The target is a gliding motility-associated C-terminal domain-containing protein from Flectobacillus.

Target sequence: MNTFTPNEDGINDFWDLSDITTSFPNASVKLFNRWGNEVFNTNDYASNPFKGIIDDKEVKSSTYYYVIEIRKDWPTLTGYLTVIK

Starting antibody Fv, numbered sequentially along each chain: VH: EVQLVESGGGVVQPGRSLRLSCAASGFTFSKYVMHWVRQAPGKGLEWVAVILSDGNNKYYADSVKGRFTISRDNSKSTLYLQMNNLRAEDTAVYYCARDLGEQGQPIGPLGGDFAYWGQGTLVTVSS VL: QSVLTQPPSVSAAPGQKVTISCSGSSSNIAREEVSWYQQLPGTAPKLLIYDDDDRPSGIPDRFSGSKSGTSATLGITGLQTGDEADYYCGTFDFSLEARVFGGGTKLTVL

Modelled complex:
């Protein structure tokens, strides 16, 4: 599911991509804010998950665009990620 | 100083067409998402359409889908709204509005803080 | 009918404080940033608040915004007669896939 609640209660505190990263640990994961500016980028999501922090600040409730490239010869996965505070 | 100047409004009969223009100056037009917002006389604001900075991605309110086309010419710093099959319910002042932030990649329609507005142009659809 | 509900009118005396509510849903306010617009009589709207609680340059700090759950609030302190205007909240609605505005609130300063 593309919604999480980063409130440090141990439940849904990060965007879980283990369905992808278990098989494809080097998948490219990018997030863009509502104006299309990149705010998160990693090729090692398991070690660097998105926890609702951008520029060392907790984000407000908001929706981001995600772009995931599992392999260069596969279609790019795109969609929305919602953070609920 | 950001300026947006709408033109092309007028009185037309139902079923006819009009094309609105918005001349932009004071900023790099091609970096910004642009919108049309309308306001019927004595009524509230209604978002109409958005076009992303590259001119390729366009989104519309359900009330105008299939009848209105938003477009832009970045070389002329001009936004357009082609309005076909006009109805009485389309009577409104039409505002050109610029989004707050510069657009990065033109991914989708989530922007939409209307930081700058033109003066509006009145479209009256009446028999 | 807008998916964002505002009271049709509010009023208060000069110098007082007023709040204007904007009630939405999980398809809009709970998921997306809220903006507020002031429309003085006979003029185009002006952006007053963005990102729920931020002010553009030139907007005095007596205007404030807040959000909780599915509702947003515009606060105005130190009311002046020049604050008489219509006020609109706005956001993106994911069910409609569209930008939406509240119906507007007319503020009268007594």
């Amino acid at each position: 599911m593309n919604t999480f609640t980063p409130n440090e209660d141990g439940i849904n505190d990060f965007w879980d991509l283990s369905d992808i990263t278990t098989s494809f640990p080097n998948a490219s994961v990018k997030l863009f804010n509502r104006w299309g500016n990149e705010v998160f980028n990693t090729n090692d999501y398991a070690s660097n998950p998105f926890k609702g922090i951008i520029d060392d600040k907790e984000v407000k409730s908001s929706t981001y665009y995600y772009v995931i490239e599992i392999r260069k010869d596969w279609p790019t996965l795109t969609g929305y990620l919602t953070v609920i505070k | 100083e950001v300026q947006l100047v709408e033109s092309g409004g007028g009185v037309v009969q139902p079923g006819r067409s009009l094309r609105l223009s918005c001349a932009a100056s004071g900023f790099t037009f091609s970096k910004y998402v642009m919108h049309w917002v309308r306001q019927a006389p004595g009524k509230g604001l209604e978002w109409v359409a958005v076009i992303l900075s590259d001119g390729n991605n366009k989104y519309y309110a359900d009330s105008v889908k299939g009848r209105f086309t938003i477009s832009r010419d970045n070389s002329k710093s001009t936004l357009y709204l082609q309005m076909n099959n006009l109805r009485a319910e389309d009577t409104a002042v039409y505002y050109c509005a610029r989004d707050l932030g510069e657009q990065g990649q033109p991914i989708g329609p989530l922007g939409g803080d209307f930081a700058y507005w033109g003066q509006g142009t009145l479209v009256t659809v009446s028999s | 009918q807008s998916v964002l509900t505002q009271p049709p009118s509010v009023s208060a005396a000069p110098g007082q404080k007023v709040t204007i509510s904007c009630s939405g849903s999980s398809s809009n306010i709970a998921r997306e940033e809220v903006s507020w617009y002031q429309q003085l009589p006979g003029t185009a709207p002006k952006l007053l608040i963005y990102d729920d609680d931020d002010r553009p340059s030139g907007i005095p700090d007596r205007f404030s915004g807040s959000k909780s759950g599915t509702s947003a609030t515009l606060g105005i302190t130190g009311l002046q007669t020049g604050d008489e205007a219509d006020y609109y909240c706005g956001t993106f609605d994911f069910s409609l896939e569209a930008r939406v505005f509240g119906g507007g609130t007319k503020l009268t300063v007594l």

All structures and binding outcomes here are computed predictions rather than measurements.

## Variant 1

Q: Heavy-chain I107 in CDR-H3 rests against target F32 and Y65, while light-chain A30 in CDR-L1 grazes target S61 and I84. What does I107L + A30E do?

A: The variant is predicted to bind better than the start and becomes the working design. L107 keeps both aromatic partners, E30 lies against I84, and light-chain F94 picks up target M1. Glutamate's longer reach or leucine's shape may improve the fit.

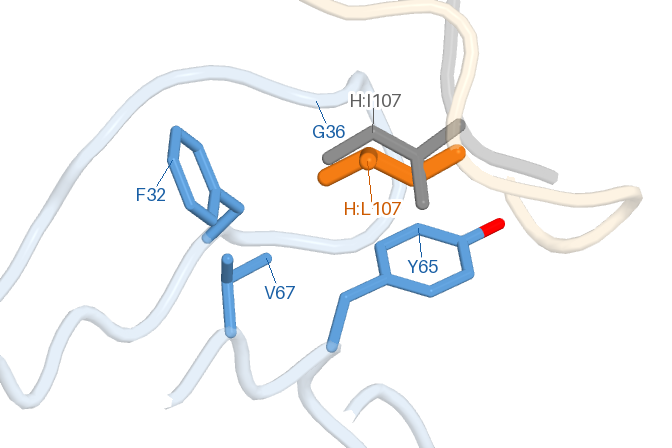
Heavy-chain I107L near target F32 and Y65, with the old side chain gray, the new orange and target residues blue. Each close-up shows one of several predicted models, with close polar atoms joined by dashes; the text goes by what most predictions agree on, which may be fewer bonds.

## Variant 2

Q: Heavy-chain G101 skims target W35. Light-chain R31 touches target M1 and hydrogen-bonds to T3, T63 and T82, and light-chain D53 forms a salt bridge with target K60. How does G101I + R31Y + D53N fare?

A: Predicted affinity is far lower, so the working design stands. I101 meets W35, but Y31 trades arginine's hydrogen bonds for contact with target S61 and I84. N53 loses K60, although light-chain D52 takes over the bridge. The lost threonine network is a likely cost.

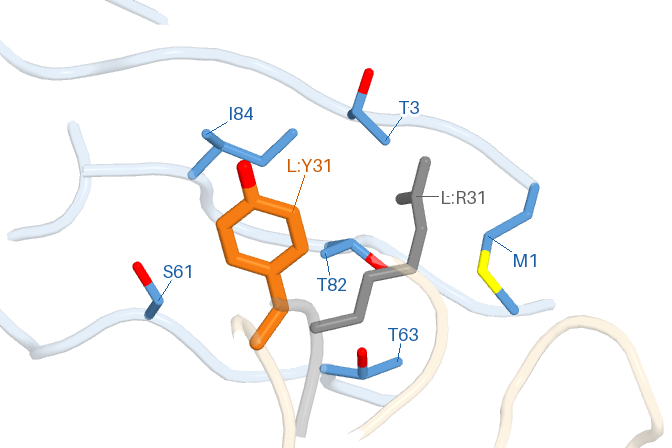
Light-chain R31Y with target T3, S61, T63, T82 and I84.

## Variant 3

Q: Heavy-chain G112 only brushes target R34 and W35, as light-chain D54 does target K60. What follows from G112L + D54N?

A: The pair is predicted to be very harmful and is dropped. L112 finds no lasting partner and N54 remains marginal, so contacts explain little. CDR-H3 may need glycine's backbone freedom here.

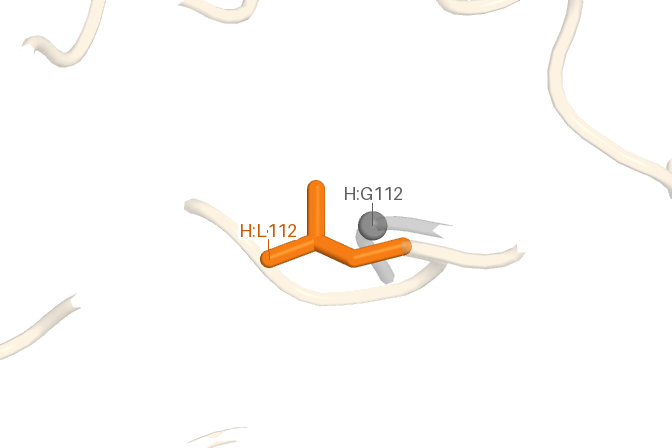
Heavy-chain G112L, with no target residue near enough to draw.

## Variant 4

Q: Heavy-chain D99 grazes target W35. Heavy-chain L110 nestles among target R34, T63, Y65 and Y80, with its backbone hydrogen-bonded to Y65. What about D99L + L110I?

A: This variant is predicted to bind much worse and is discarded. It cannot be placed reliably on the target, so its contacts are unknown. Isoleucine branches nearer the backbone, which may disturb the loop, as might removing the aspartate.

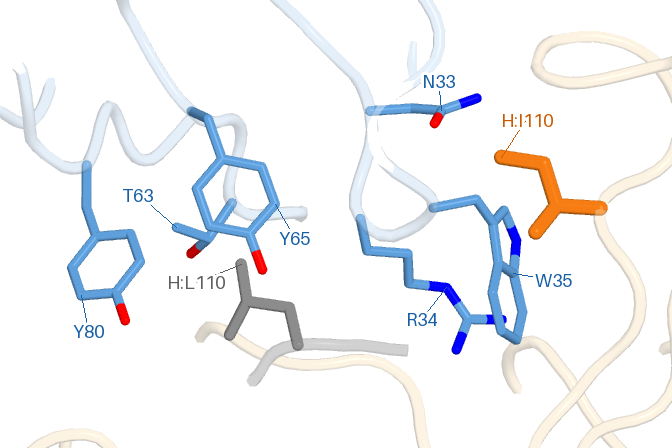
Heavy-chain L110I overlaid on the earlier design's pose, near target R34, T63, Y65 and Y80.

## Variant 5

Q: In CDR-L1, light-chain E32 lightly contacts target R34 and T63. Light-chain E33 forms a salt bridge with R34 and a hydrogen bond with target S62. How does E32R + E33D compare?

A: Predicted affinity falls steeply, and neither mutation is kept. The shorter D33 holds the bridge but loses S62, and light-chain E30 slips off target I84. R32 remains peripheral, yet its positive charge near R34 is probably unwelcome.

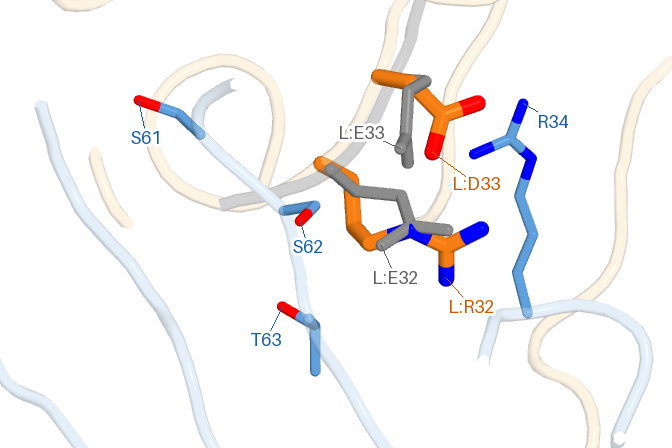
Light-chain E32R + E33D with target R34, S62 and T63.

## Variant 6

Q: Heavy-chain D113 and light-chain D51 both form salt bridges with target R34, and D51 also has a backbone hydrogen bond with target K60. What does D113S + D51E do?

A: It is predicted to bind worse, leaving the working design unchanged. S113 loses steady contact, and E51 retains only the bond to K60. Light-chain E32 now pairs with R34, apparently without making up for the aspartates.

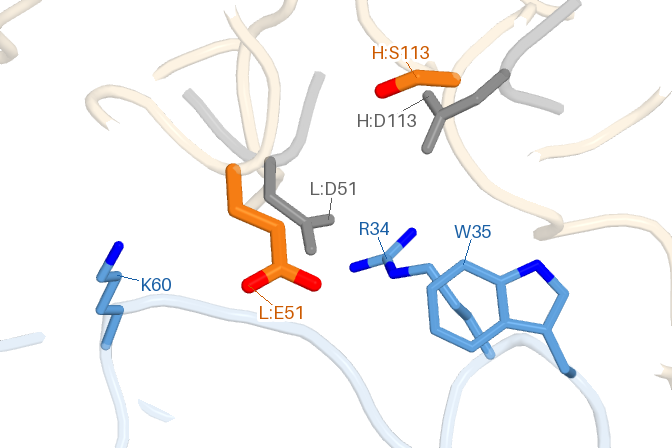
Light-chain D51E and heavy-chain D113S with target R34, W35 and K60.

## Variant 7

Q: Heavy-chain L107 lies against target F32 and Y65, and heavy-chain G112 skims target R34 and W35. What is expected of L107K + G112T?

A: The combination is predicted to be severely harmful and is set aside. No trustworthy binding geometry emerges. Lysine may be costly to bury against the aromatic patch, and threonine may restrict a backbone that needs glycine.

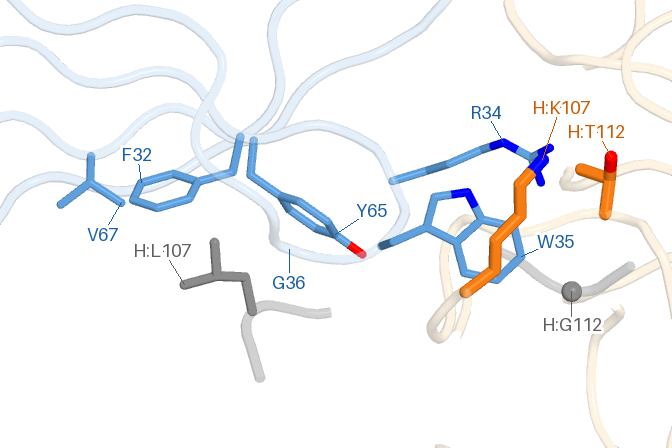
Heavy-chain L107K + G112T overlaid on the earlier design's pose, near target F32, R34, W35 and Y65.

## Variant 8

Q: Heavy-chain G101 grazes target W35, heavy-chain L110 sits among target R34, T63, Y65 and Y80, and light-chain R31 hydrogen-bonds to target T3, T63 and T82. How does G101S + L110V + R31K fare?

A: Predicted affinity is lower, so the working design stays. S101 touches W35, but the smaller V110 loses T63, Y80 and its hydrogen bond to Y65. K31 preserves the backbone bonds with T63 but not the hydrogen bonds to T3 and T82, suggesting that charge alone cannot replace arginine's forked tip.

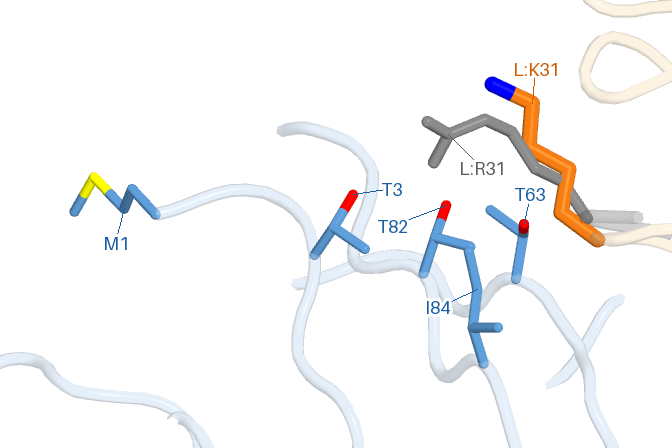
Light-chain R31K with target T3, T63 and T82.

## Variant 9

Q: Heavy-chain Q105 leans on target F32 and shares a backbone hydrogen bond with target G36. Light-chain E30 rests on target I84. What happens with Q105F + E30A?

A: The variant is predicted to bind worse and is not adopted. F105 keeps glutamine's contacts without adding any, while A30 only just reaches I84. This fits a benefit from E30, although the phenylalanine could also be responsible.

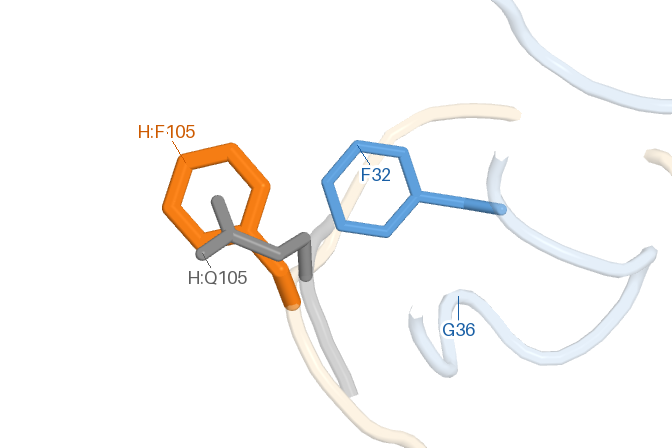
Heavy-chain Q105F beside target F32 and G36.

## Variant 10

Q: Heavy-chain L107 contacts target F32 and Y65, and light-chain R31 hydrogen-bonds to target T3, T63 and T82. What does L107W + R31L bring?

A: Predicted affinity is much lower, and the working design is retained. The modelled complex is too uncertain to read contacts from. Leucine cannot supply arginine's side-chain hydrogen bonds, and tryptophan may be too bulky for the aromatic patch.

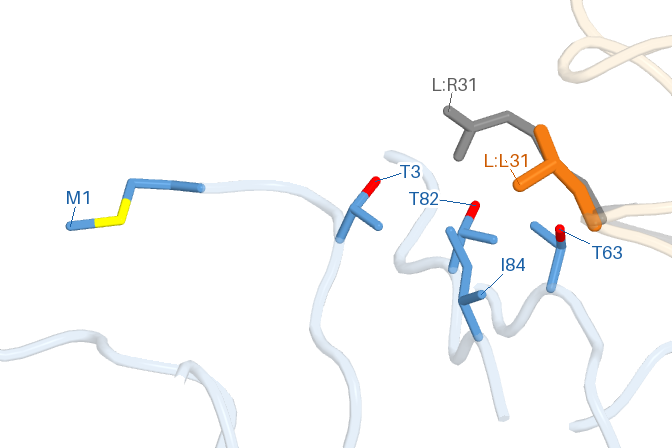
Light-chain R31L with target T3, T63 and T82.

## Variant 11

Q: Heavy-chain N57 in CDR-H2 has no lasting target contact. Heavy-chain G101 brushes target W35, and heavy-chain G104 hydrogen-bonds through its backbone to target W35 and N37. How does N57S + G101Y + G104V compare?

A: The set is predicted to be helpful, and all three mutations enter the working design. Y101 lies against W35, while V104 keeps the backbone bond to W35 and rests on target G36 and N37. S57 stays off the interface, and light-chain D52 gains a salt bridge with target K60. Fuller coverage of the W35 loop plausibly outweighs the backbone hydrogen bonds lost nearby, though no single mutation can be credited.

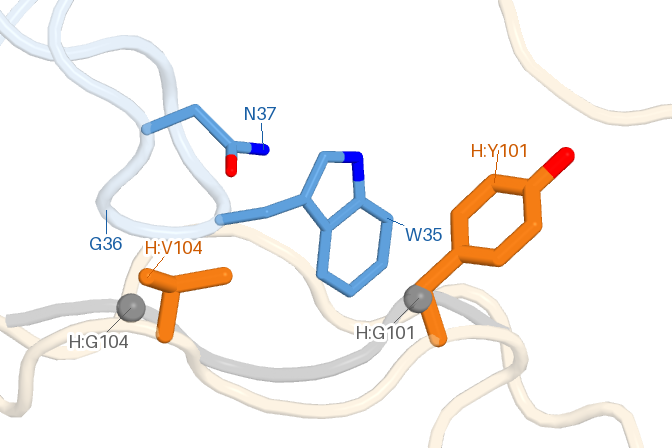
Heavy-chain G101Y + G104V with target W35, G36 and N37.

## Variant 12

Q: Heavy-chain L107 touches target F32 and Y65, and heavy-chain L110 touches target R34, T63, Y65 and Y80. What results from L107F + L110I?

A: It is predicted to bind far worse and is rejected. I110 keeps leucine's partners, and F107 even adds target G36 and V67. However, light-chain R31 loses its hydrogen bonds to target T3 and T63. The reshaped CDR-H3 may shift the antibody enough to loosen the light chain's hold.

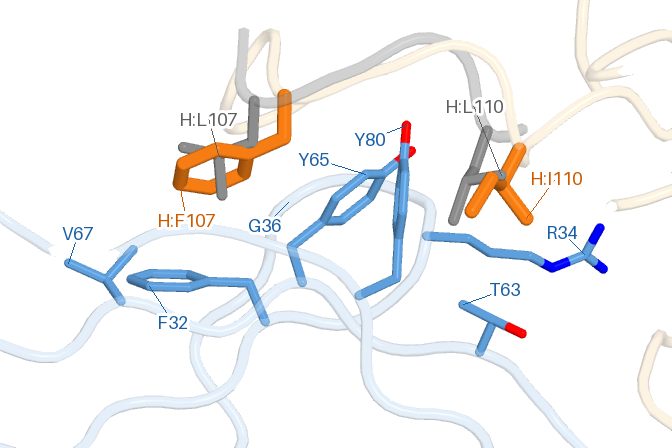
Heavy-chain L107F + L110I with target F32, R34, Y65, V67 and Y80.

## Variant 13

Q: Heavy-chain D99 and Y101 both now lie against target W35, while light-chain R31 bonds to target T3, T63 and T82. What about D99F + Y101F + R31S?

A: Predicted affinity drops sharply, so none is carried forward. No dependable placement is found, leaving the cause open. Serine is probably too short to reproduce arginine's network, and this is also another hydrophobic replacement for D99.

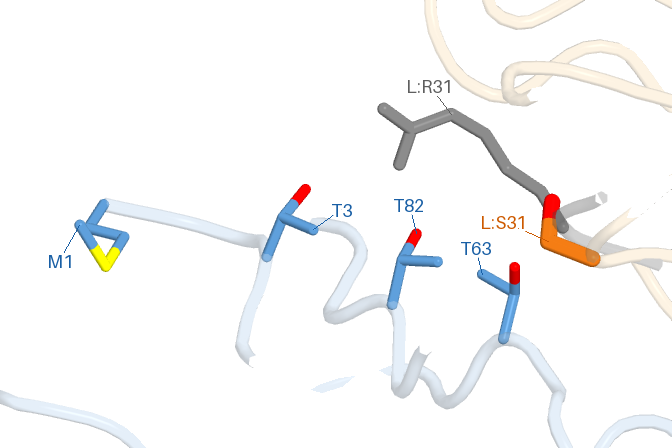
Light-chain R31S with target T3, T63 and T82.

## Variant 14

Q: Heavy-chain Q105 contacts target F32 and hydrogen-bonds to the backbone of target G36. Light-chain E32 skims target R34 and T63. What does Q105E + E32L do?

A: This variant is predicted to bind better and takes over as the working design. E105 rests on F32 and G36 and restores the backbone-to-backbone bond with G36. L32 lies against R34, and heavy-chain L110 gains a backbone hydrogen bond to that arginine. Leucine may suit R34's aliphatic stem while other acids satisfy its charge, but either mutation could drive the gain.

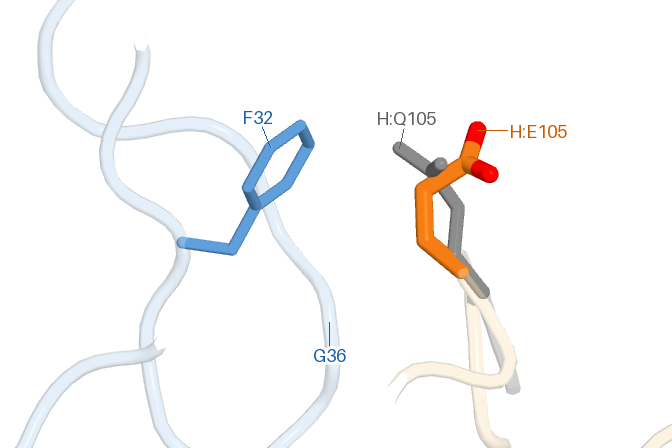
Heavy-chain Q105E beside target F32 and G36.

## Variant 15

Q: Heavy-chain E102 grazes target W35, and heavy-chain D113 touches W35 and forms a salt bridge with target R34. Light-chain F94 in CDR-L3 covers target M1, T63 and Y80. How does E102K + D113R + F94L fare?

A: These mutations are predicted to be very harmful together and are left out. The binding geometry becomes uncertain. R113 would replace attraction to R34 with repulsion, K102 adds more positive charge, and L94 may cover less surface than phenylalanine.

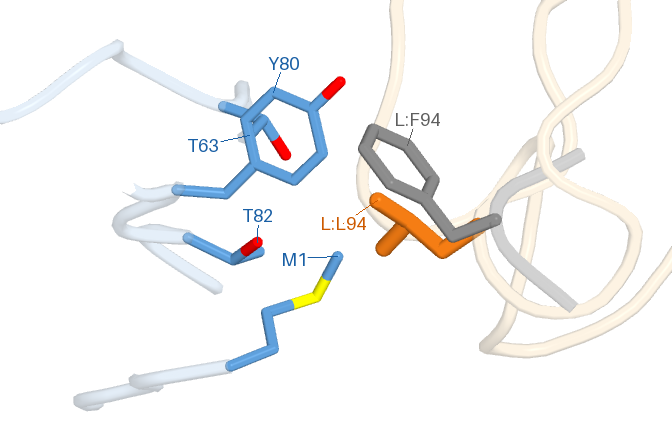
Light-chain F94L overlaid on the earlier design's pose, near target M1, T63 and Y80.

## The final design

Variant 14 is the best overall, with a confidently modelled interface and much higher predicted affinity than the start. It carries heavy-chain N57S + G101Y + G104V + Q105E + I107L and light-chain A30E + E32L.

Final sequence: VH: EVQLVESGGGVVQPGRSLRLSCAASGFTFSKYVMHWVRQAPGKGLEWVAVILSDGNSKYYADSVKGRFTISRDNSKSTLYLQMNNLRAEDTAVYYCARDLYEQVEPLGPLGGDFAYWGQGTLVTVSS VL: QSVLTQPPSVSAAPGQKVTISCSGSSSNIERLEVSWYQQLPGTAPKLLIYDDDDRPSGIPDRFSGSKSGTSATLGITGLQTGDEADYYCGTFDFSLEARVFGGGTKLTVL

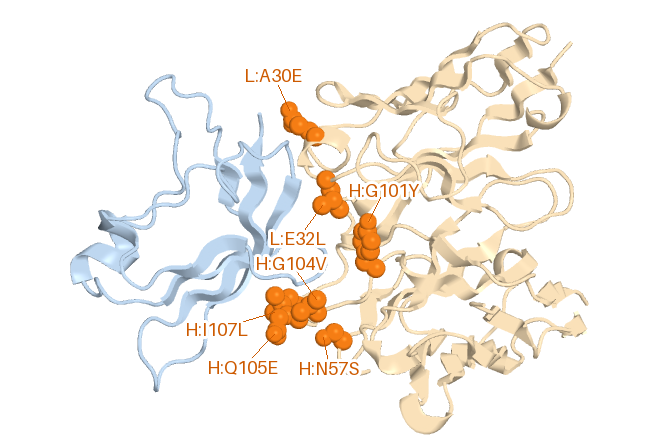
The final complex, with the target pale blue, the binder pale orange and side chains that differ from the start as orange spheres.

## What this target wants

The predictions favor acids around target R34 and K60. Heavy-chain D113 and light-chain E33 and D51 pair with R34, while light-chain D52 pairs with K60. Light-chain L32 adds nonpolar contact with R34.

Along the target loop from W35 to N37, they favor backbone hydrogen bonds and close coverage, supplied by heavy-chain D99, Y101, V104 and E105. The strand surface bearing target F32, T63, Y65 and Y80 is suited by leucines at heavy-chain 107 and 110 and phenylalanine at light-chain 94. Target T3, T63 and T82 call for a long hydrogen-bond donor, light-chain R31, with E30 reaching target I84 beside it.

The predictions argue against adding positive charge near target R34, substituting light-chain R31, or replacing heavy-chain D99, L110 or G112. Aromatic or charged residues at heavy-chain 107 also appear only in variants predicted to bind worse. Because every variant combines mutations, these preferences are inferred from patterns and none is tested alone.